Designing a minibinder against fungal ubiquitin-related modifier 1

The most distinctive residue at this site on fungal ubiquitin-related modifier 1 is a helical glutamate, which puts a negative charge right beside a leucine and near a hydrophobic stretch of sheet. All structures and binding outcomes here come from computational prediction, not experiment.

Target sequence: MSTISLKIEFGGGLELLFANQRSYSLSIPAIVPTNNRTTPTPPPTPDQPQEPVETKPADVTYLIHHMRDHLLKEREELFIEDDTVRPGILVLINDVDWELEGEGEYVLKDGDEVVFISTLHGG

Starting binder: SLEDRERVGVAFAIRHLYRMLKAGTSIAAVRAEYERIVREDGLDEIMLRLFKRQFEDLIVRFSQ

Backbone model:
Amino acid sequence: MSTISLKIEFGGGLELLFANQRSYSLSIPAIVPTNNRTTPTPPPTPDQPQEPVETKPADVTYLIHHMRDHLLKEREELFIEDDTVRPGILVLINDVDWELEGEGEYVLKDGDEVVFISTLHGG
Amino acid sequence: SLEDRERVGVAFAIRHLYRMLKAGTSIAAVRAEYERIVREDGLDEIMLRLFKRQFEDLIVRFSQ
Repeated sequence: MSTISLKIEFGGGLELLFANQRSYSLSIPAIVPTNNRTTPTPPPTPDQPQEPVETKPADVTYLIHHMRDHLLKEREELFIEDDTVRPGILVLINDVDWELEGEGEYVLKDGDEVVFISTLHGG
Repeated sequence: SLEDRERVGVAFAIRHLYRMLKAGTSIAAVRAEYERIVREDGLDEIMLRLFKRQFEDLIVRFSQ
């Protein structure tokens, strides 16, 4: 089983949604479902046979879903909108704006640092 | 905090230059805008160092 280790940081007050913790060390699978599911799939039934699940390398979109499902404590609407970060949240990957790196499709690497900063005025 | 504001400021300045490059603005014109921001936007020494490093990386991307 291959995993990657990430450092997650929050700014601009966003840490309030994550138990007031500004920094997290996080391990996630290196290969994930293309549907970004972060929780176990229900067992197949005779009416719904198991189909092969397509996979992809873990990307920032998967990370956002993981954080929603496993780290977020309250007020989901202040973090996520339309399956990505809410407008006005700046995402930095190793100090570089994720817009330059492919946004949610950036493939995470072991040791990456991902920073989420809430801005009230958006970029 | 002030560190968050510094990170945000540099990120938005770089995003602006990146969007100019993506829209087809010449590297010479983008460099002129970089120099204007350095001269006029009141960035502190730490922000200027980060901004310069990221600007140089950006130009390398678009020069390859």

That glutamate is target E99. In the starting complex, the binder's first helix runs across the target's strand residues L90, L92 and I117 and on to E99 and L100, while its third helix reaches target D95 and L100. Each mutant is built on the best design so far and compared with it.

Mutant 1. D4V and Y18I both sit in the binder's first helix. D4 forms a salt bridge with target R22 and a hydrogen bond to the backbone of target G12, while Y18 rests against target E99 and L100. My guess from the prediction is that the pair weakens binding. V4 only grazes target E9, and I18 lies against target D97 and L100. Binder R7 also loses its salt bridge to E9, and the packing around target L90 rearranges. The lost charge pairs are a plausible cause, but either substitution could be responsible.

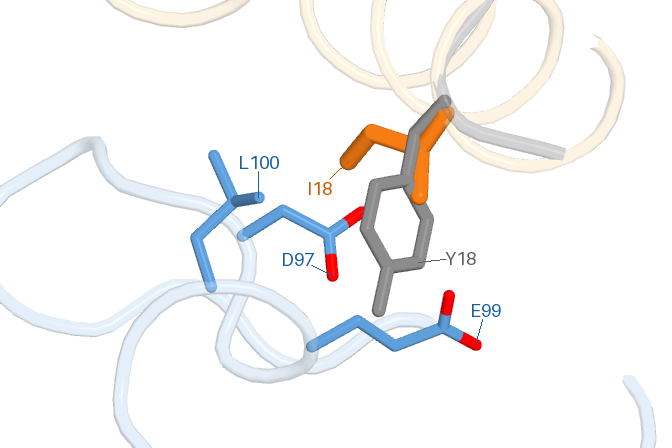
Y18I near target D97, E99 and L100, with the old binder laid onto the new pose (old side chain gray, new one orange, target residues blue). Dashes in these pictures mark polar contacts in a single prediction; the text goes by what most predictions agree on, which may be fewer bonds.

Mutant 2. Y18R replaces the same tyrosine, and R61I removes a third-helix arginine that hydrogen-bonds to the backbone of target L100 and pairs with target E101. When you put both into the binder, predicted affinity falls sharply. No reliable bound structure emerges. Both old residues engage L100, so the pair probably loosens that end of the interface from two sides.

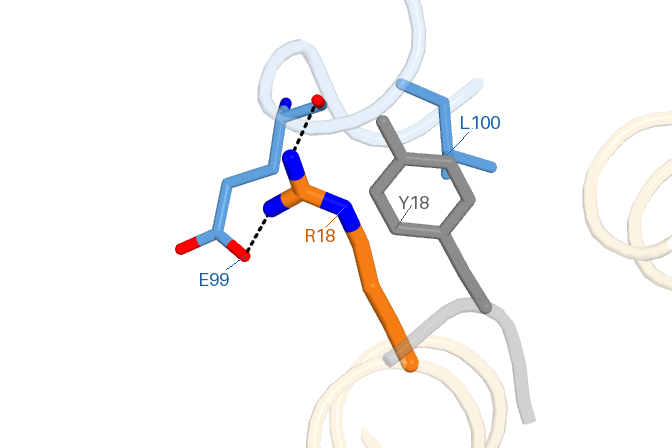
Y18R beside target E99 and L100.

Mutant 3. F12L changes a first-helix residue in light contact with target L90 and T119, and Q54N shortens a third-helix glutamine that hydrogen-bonds to the backbone of target D95. The short version: binding is predicted to be worse. L12 still brushes L90, but N54 makes only marginal contact with D95. Asparagine carries the same amide on a chain one carbon shorter, which may leave the backbone out of reach.

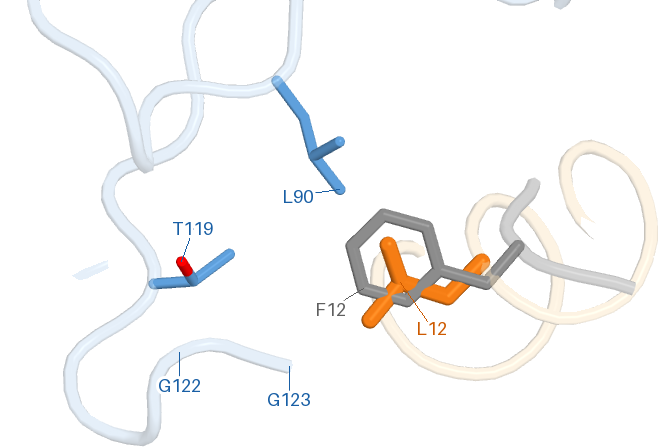
F12L with target L90, T119, G122 and G123.

Mutant 4. R19E reverses the charge of a first-helix arginine paired with target E99, and L58I alters a third-helix leucine that skims target L100. Going by the model, I expect this to weaken binding greatly. The binder has no dependable placement on the target. Repulsion between the new glutamate and E99 is the natural suspect, although L58I may contribute.

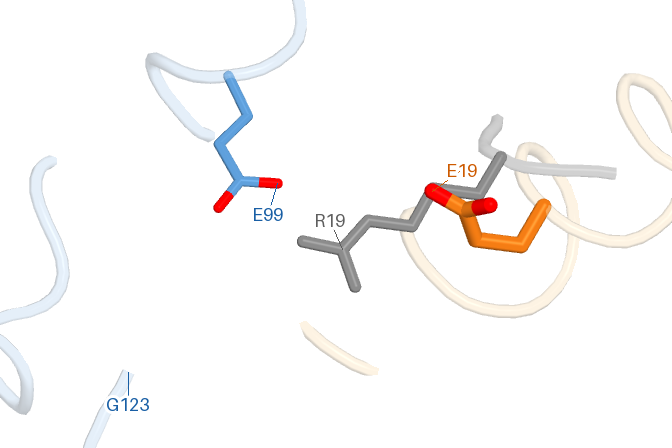
R19E with target E99 and G123.

Mutant 5. A11M enlarges a first-helix alanine that sits against target L90, while Q54K replaces the amide bonded to the target's D95 backbone. With these in the binder, computed affinity drops steeply. The bound arrangement is too uncertain to read contacts from. Methionine may not fit where the helix lies so close to the sheet, and lysine may not reproduce the glutamine's hydrogen bond.

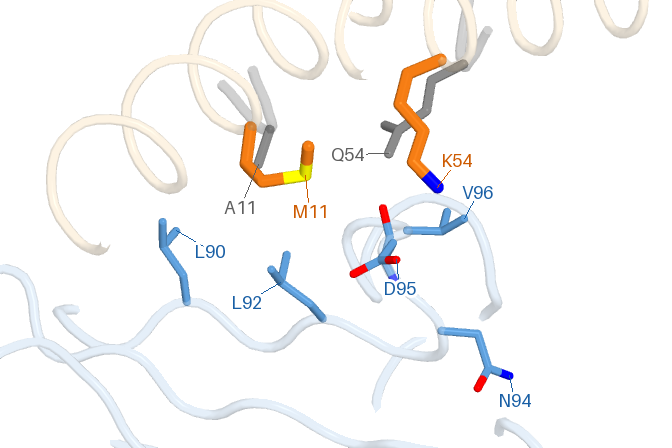
A11M and Q54K with target L90, L92, N94, D95 and V96.

Mutant 6. E6R, in the first helix, and A28P, in the second, change residues with no consistent contact with the target. In short, the prediction is better binding. Neither new residue makes a lasting contact either, so the contacts don't explain the gain. A more positive binder might suit this acidic site, or proline might stiffen the start of its helix, but both ideas are speculation. Both substitutions are carried forward.

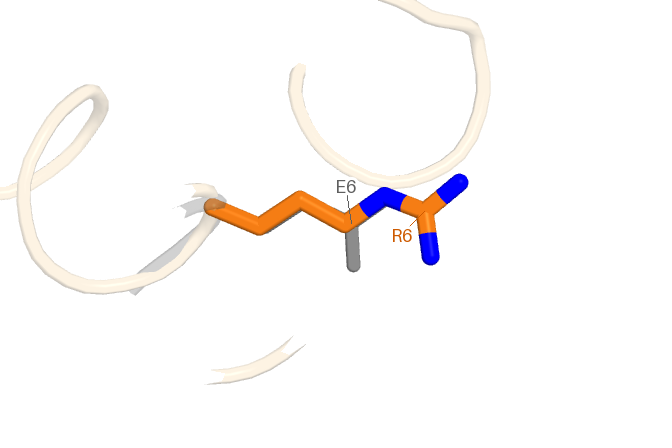
E6R, with no target residue close enough to draw.

Mutant 7. I14A trims a first-helix side chain that by now only brushes target L100, and M47Q changes a third-helix residue with no regular target partner. My reading of the prediction is that the pair strengthens binding. A14 still only brushes L100 and Q47 stays unengaged, but contacts shift elsewhere. Binder F12 now meets target G123, binder L50 meets target D95, and binder Q54 adds packing against target V96. In exchange, binder D4 and V8 lose packing against target G11 and T119 respectively, and binder R61 loses its salt bridge to target E101. A smaller residue at 14 may let the helices settle differently. Both substitutions join the best design so far.

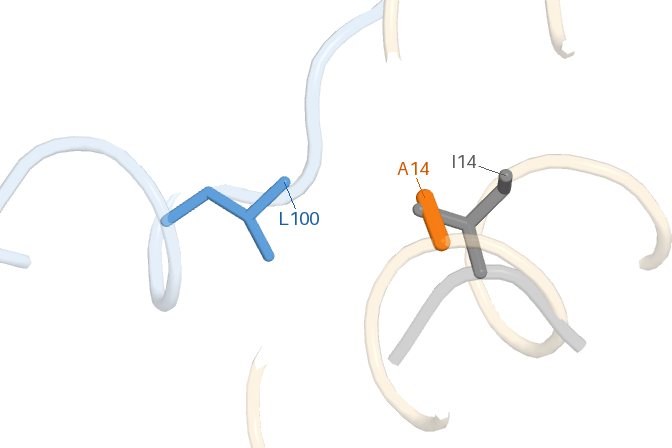
I14A beside target L100.

Mutant 8. F12Q removes the ring lying against target G123, and R61V removes the arginine bonded to the backbone of target L100. Put these into the binder and modelled affinity falls a long way. Neither new residue keeps a stable contact, and the binder shifts on the target. Valine has no side-chain donor for a backbone carbonyl, and glutamine offers less flat surface than phenylalanine, so both helices may lose some grip.

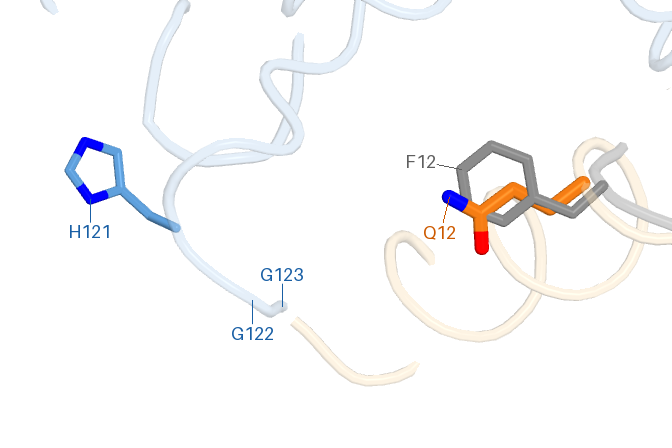
F12Q near target H121, G122 and G123.

Mutant 9. R15L replaces a first-helix arginine that bridges target D97 and E99 and also lies along E99. R61I again takes away the donor to the target's L100 backbone. The short version for this pair: much worse predicted binding. No trustworthy complex comes out. A reasonable inference is that hydrocarbon side chains leave two carboxylates and a backbone carbonyl without their partners.

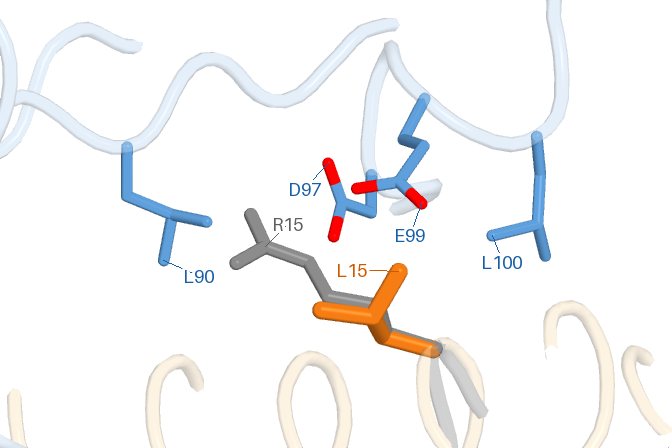
R15L, laid onto the earlier design's pose, with target L90, D97, E99 and L100.

Mutant 10. R7A cuts back a first-helix arginine that pairs with target E9 and stretches across target L92, V115 and I117. Y18F takes the hydroxyl off the ring beside target E99 and L100. My guess, following the model, is that binding weakens severely. F18 keeps the tyrosine's packing, whereas A7 retains only a faint touch on L92. Binder F12 and L50 also come away from target G123 and D95. R7A looks the likelier cause, since arginine supplies both a charged tip and a long stem to cover the sheet, but it is not tested alone.

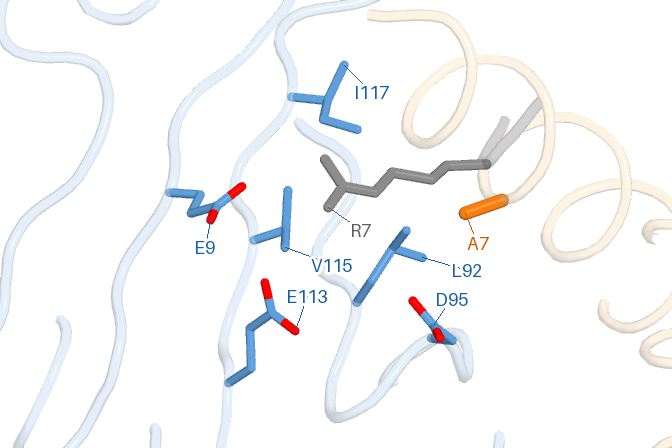
R7A with target E9, L92, D95, E113, V115 and I117.

Mutant 11. A14I restores isoleucine where alanine grazes target L100, and R53E reverses a third-helix charge at the fringe of target N94 and D95. When you make both changes, predicted affinity falls. I14 presses against L100, and E53 has no persistent contact. Binder V8 and R61 regain target T119 and E101, but the packing gained in mutant 7 against target G123, D95 and V96 disappears. Because Q47 is still present, this reversal suggests that size at position 14 governs how the binder sits. A new acid near D95 may add to the cost.

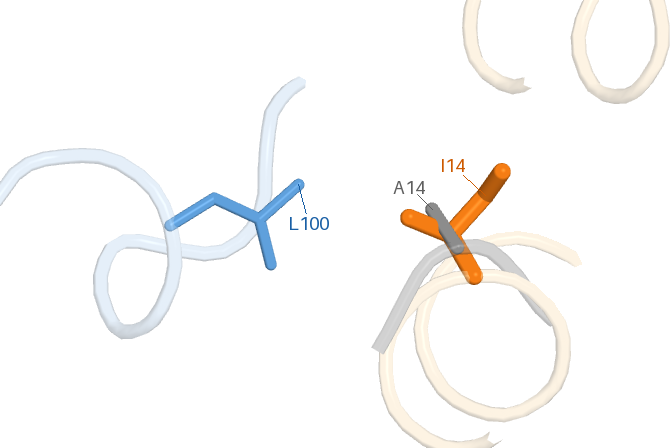
A14I beside target L100.

Mutant 12. F12Y adds a hydroxyl to the ring against target G123, and L48I changes a third-helix residue with no sustained target contact. In brief, predicted binding is about the same. Y12 lightly touches target L90, T119 and H121, while I48 remains unengaged. The G123 contact therefore seems dispensable. Neither substitution is kept.

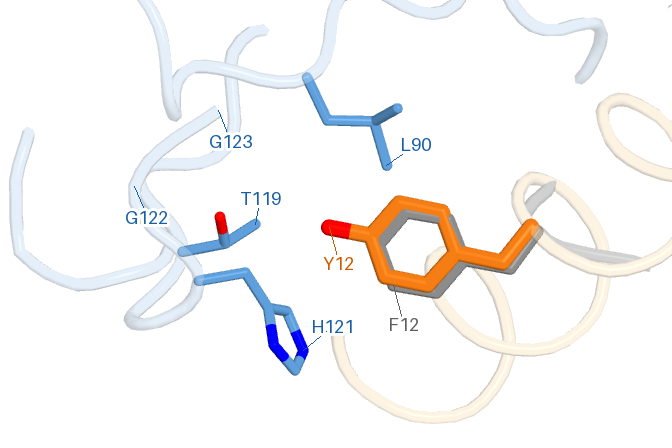
F12Y with target L90, T119 and H121 to G123.

Mutant 13. F12Y again replaces the ring on target G123, this time with E40D at a second-helix position that has no regular partner on the target. From the computed result, I expect binding to be essentially unchanged. Y12 now hydrogen-bonds to target T119, and D40 picks up nothing. A hydrogen bond at the rim may do little more than replace one to water. The best design so far stands.

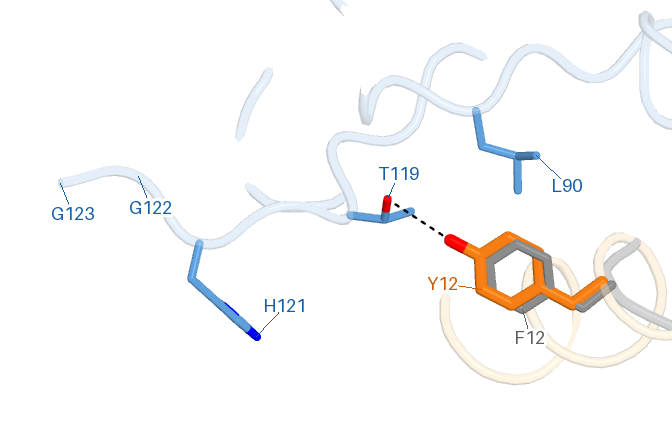
F12Y among target L90, T119, H121, G122 and G123.

Mutant 14. R7A removes the arginine spanning target E9, L92, V115 and I117, and A14E puts an acid where alanine skims target L100. Build these into the binder and predicted affinity plunges. The model finds no convincing way to dock it. Mutant 10 still docks with R7A, so E14 may add a penalty of its own by bringing bulk and negative charge toward a leucine with acidic neighbors.

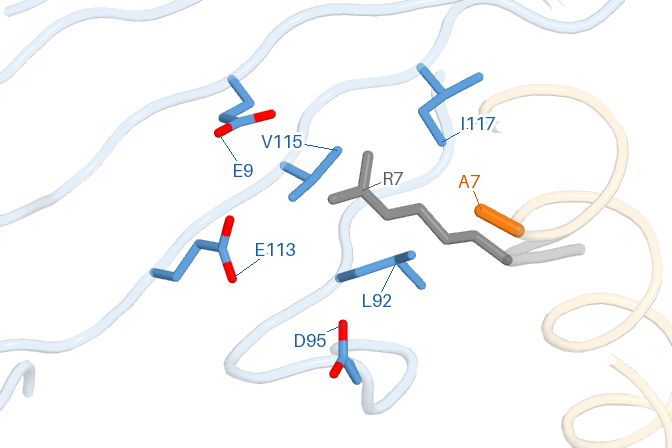
R7A shown against target E9, L92, D95, E113, V115 and I117.

Mutant 15. F12Y, at the contact with target G123, is paired with T25I in a binder loop that has no settled contact with the target. The short version from the model: likely no change. Y12 just reaches target L90 and T119, and I25 finds no partner. Position 12 again appears to accept either aromatic ring, and neither substitution is adopted.

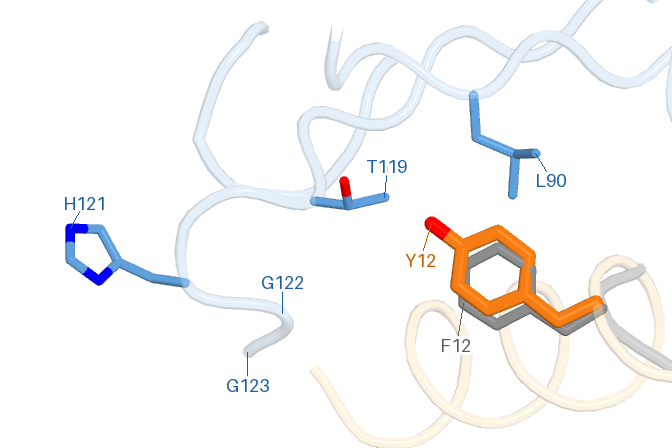
F12Y near target L90, T119 and H121 to G123.

Mutant 16. R19Q neutralizes an arginine paired with target E99, and Q54R replaces the glutamine that bonds to the target's D95 backbone and leans on target V96. My reading is that predicted binding weakens greatly. Q19 still hydrogen-bonds to E99, but the charge pairing is gone, and R54 keeps the backbone bond without the V96 packing. Binder D4 and V8 regain target G11 and T119, while binder F12 and L50 lose target G123 and D95. Keeping the hydrogen bonds is apparently not enough when the charge at 19 and the fit at 54 both change.

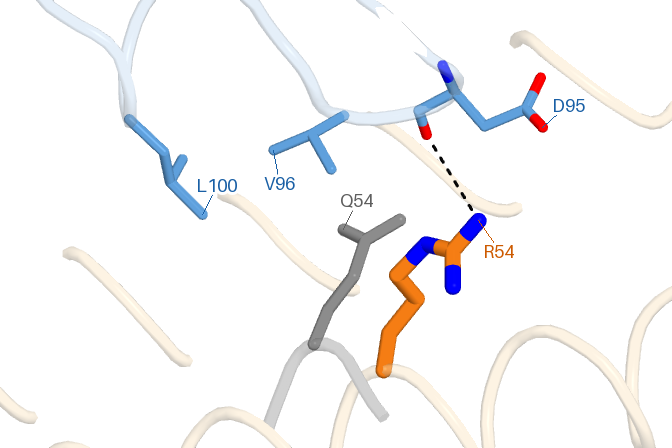
Q54R with target D95, V96 and L100.

Mutant 17. F12L swaps out the ring on target G123, and L50A shortens a third-helix leucine resting on target D95. When you put this pair into the binder, computed affinity holds. L12 grazes target L90 and A50 loses steady contact, so neither old interaction seems essential. That also points to Q54N as the likelier problem in mutant 3, though the background differs. The pair is not carried forward.

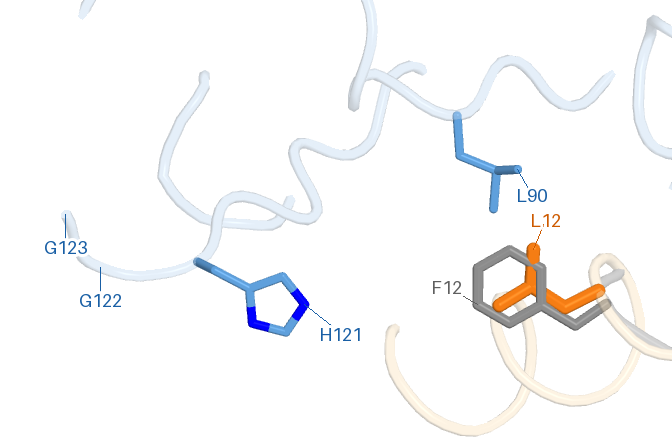
F12L with target L90, H121, G122 and G123.

Mutant 18. L50R puts a positive charge where leucine meets target D95, and R61L replaces the donor to the target's L100 backbone. In short, expect worse binding. Neither new side chain holds a contact, so R50 forms no salt bridge with D95, and binder Q54 slips off target V96. Since alanine is tolerated at 50, the lost R61 hydrogen bond is the more likely cause, although a bulky arginine could also disturb the packing nearby.

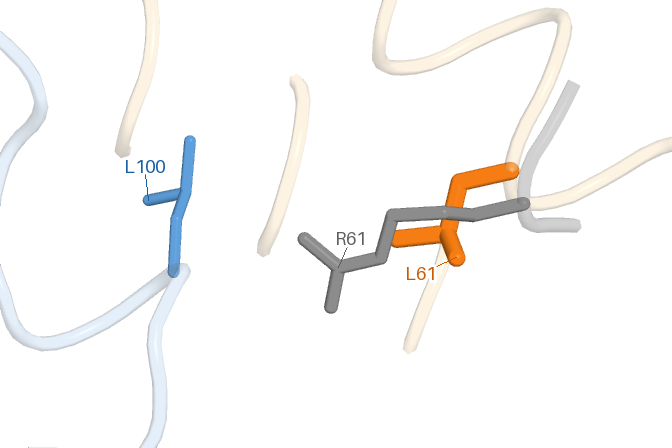
R61L beside target L100.

The best design overall is mutant 7, which carries E6R, I14A, A28P and M47Q. It is predicted to bind far better than the starting binder, and its interface is modelled with confidence.

Final sequence: SLEDRRRVGVAFAARHLYRMLKAGTSIPAVRAEYERIVREDGLDEIQLRLFKRQFEDLIVRFSQ

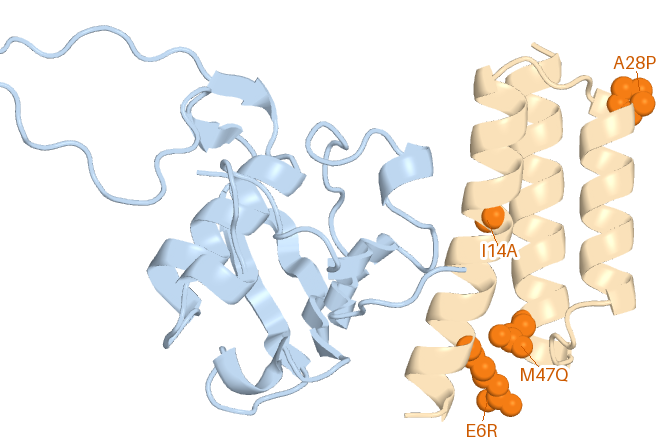
The whole final complex, with the target pale blue, the binder pale orange and the side chains that differ from the start as orange spheres.

For this target, the predictions favor a binder that meets the acidic residues with arginines. Binder R15 pairs with target D97 and E99, binder R19 joins it on E99, and binder R7 pairs with target E9 while covering target L92, V115 and I117. Between them, compact hydrophobic residues, binder V8 and A11, lie against target L90. Binder D4 supplies an acid for target R22, and binder Y18 and L58 cover target L100.

Along the third helix, the predictions favor hydrogen-bond donors that fit the target's backbone: glutamine at 54 for D95 and arginine at 61 for L100. Every mutant that changes either fares worse, though always alongside a second substitution. Alanine is the preferred residue of those tried at binder position 14. Position 12 accepts phenylalanine, tyrosine or leucine in the final background, and position 50 accepts alanine.

The predictions argue against removing the interface arginines, placing acids opposite the target's D95 to E99 stretch, and adding bulk at binder positions 11 and 14.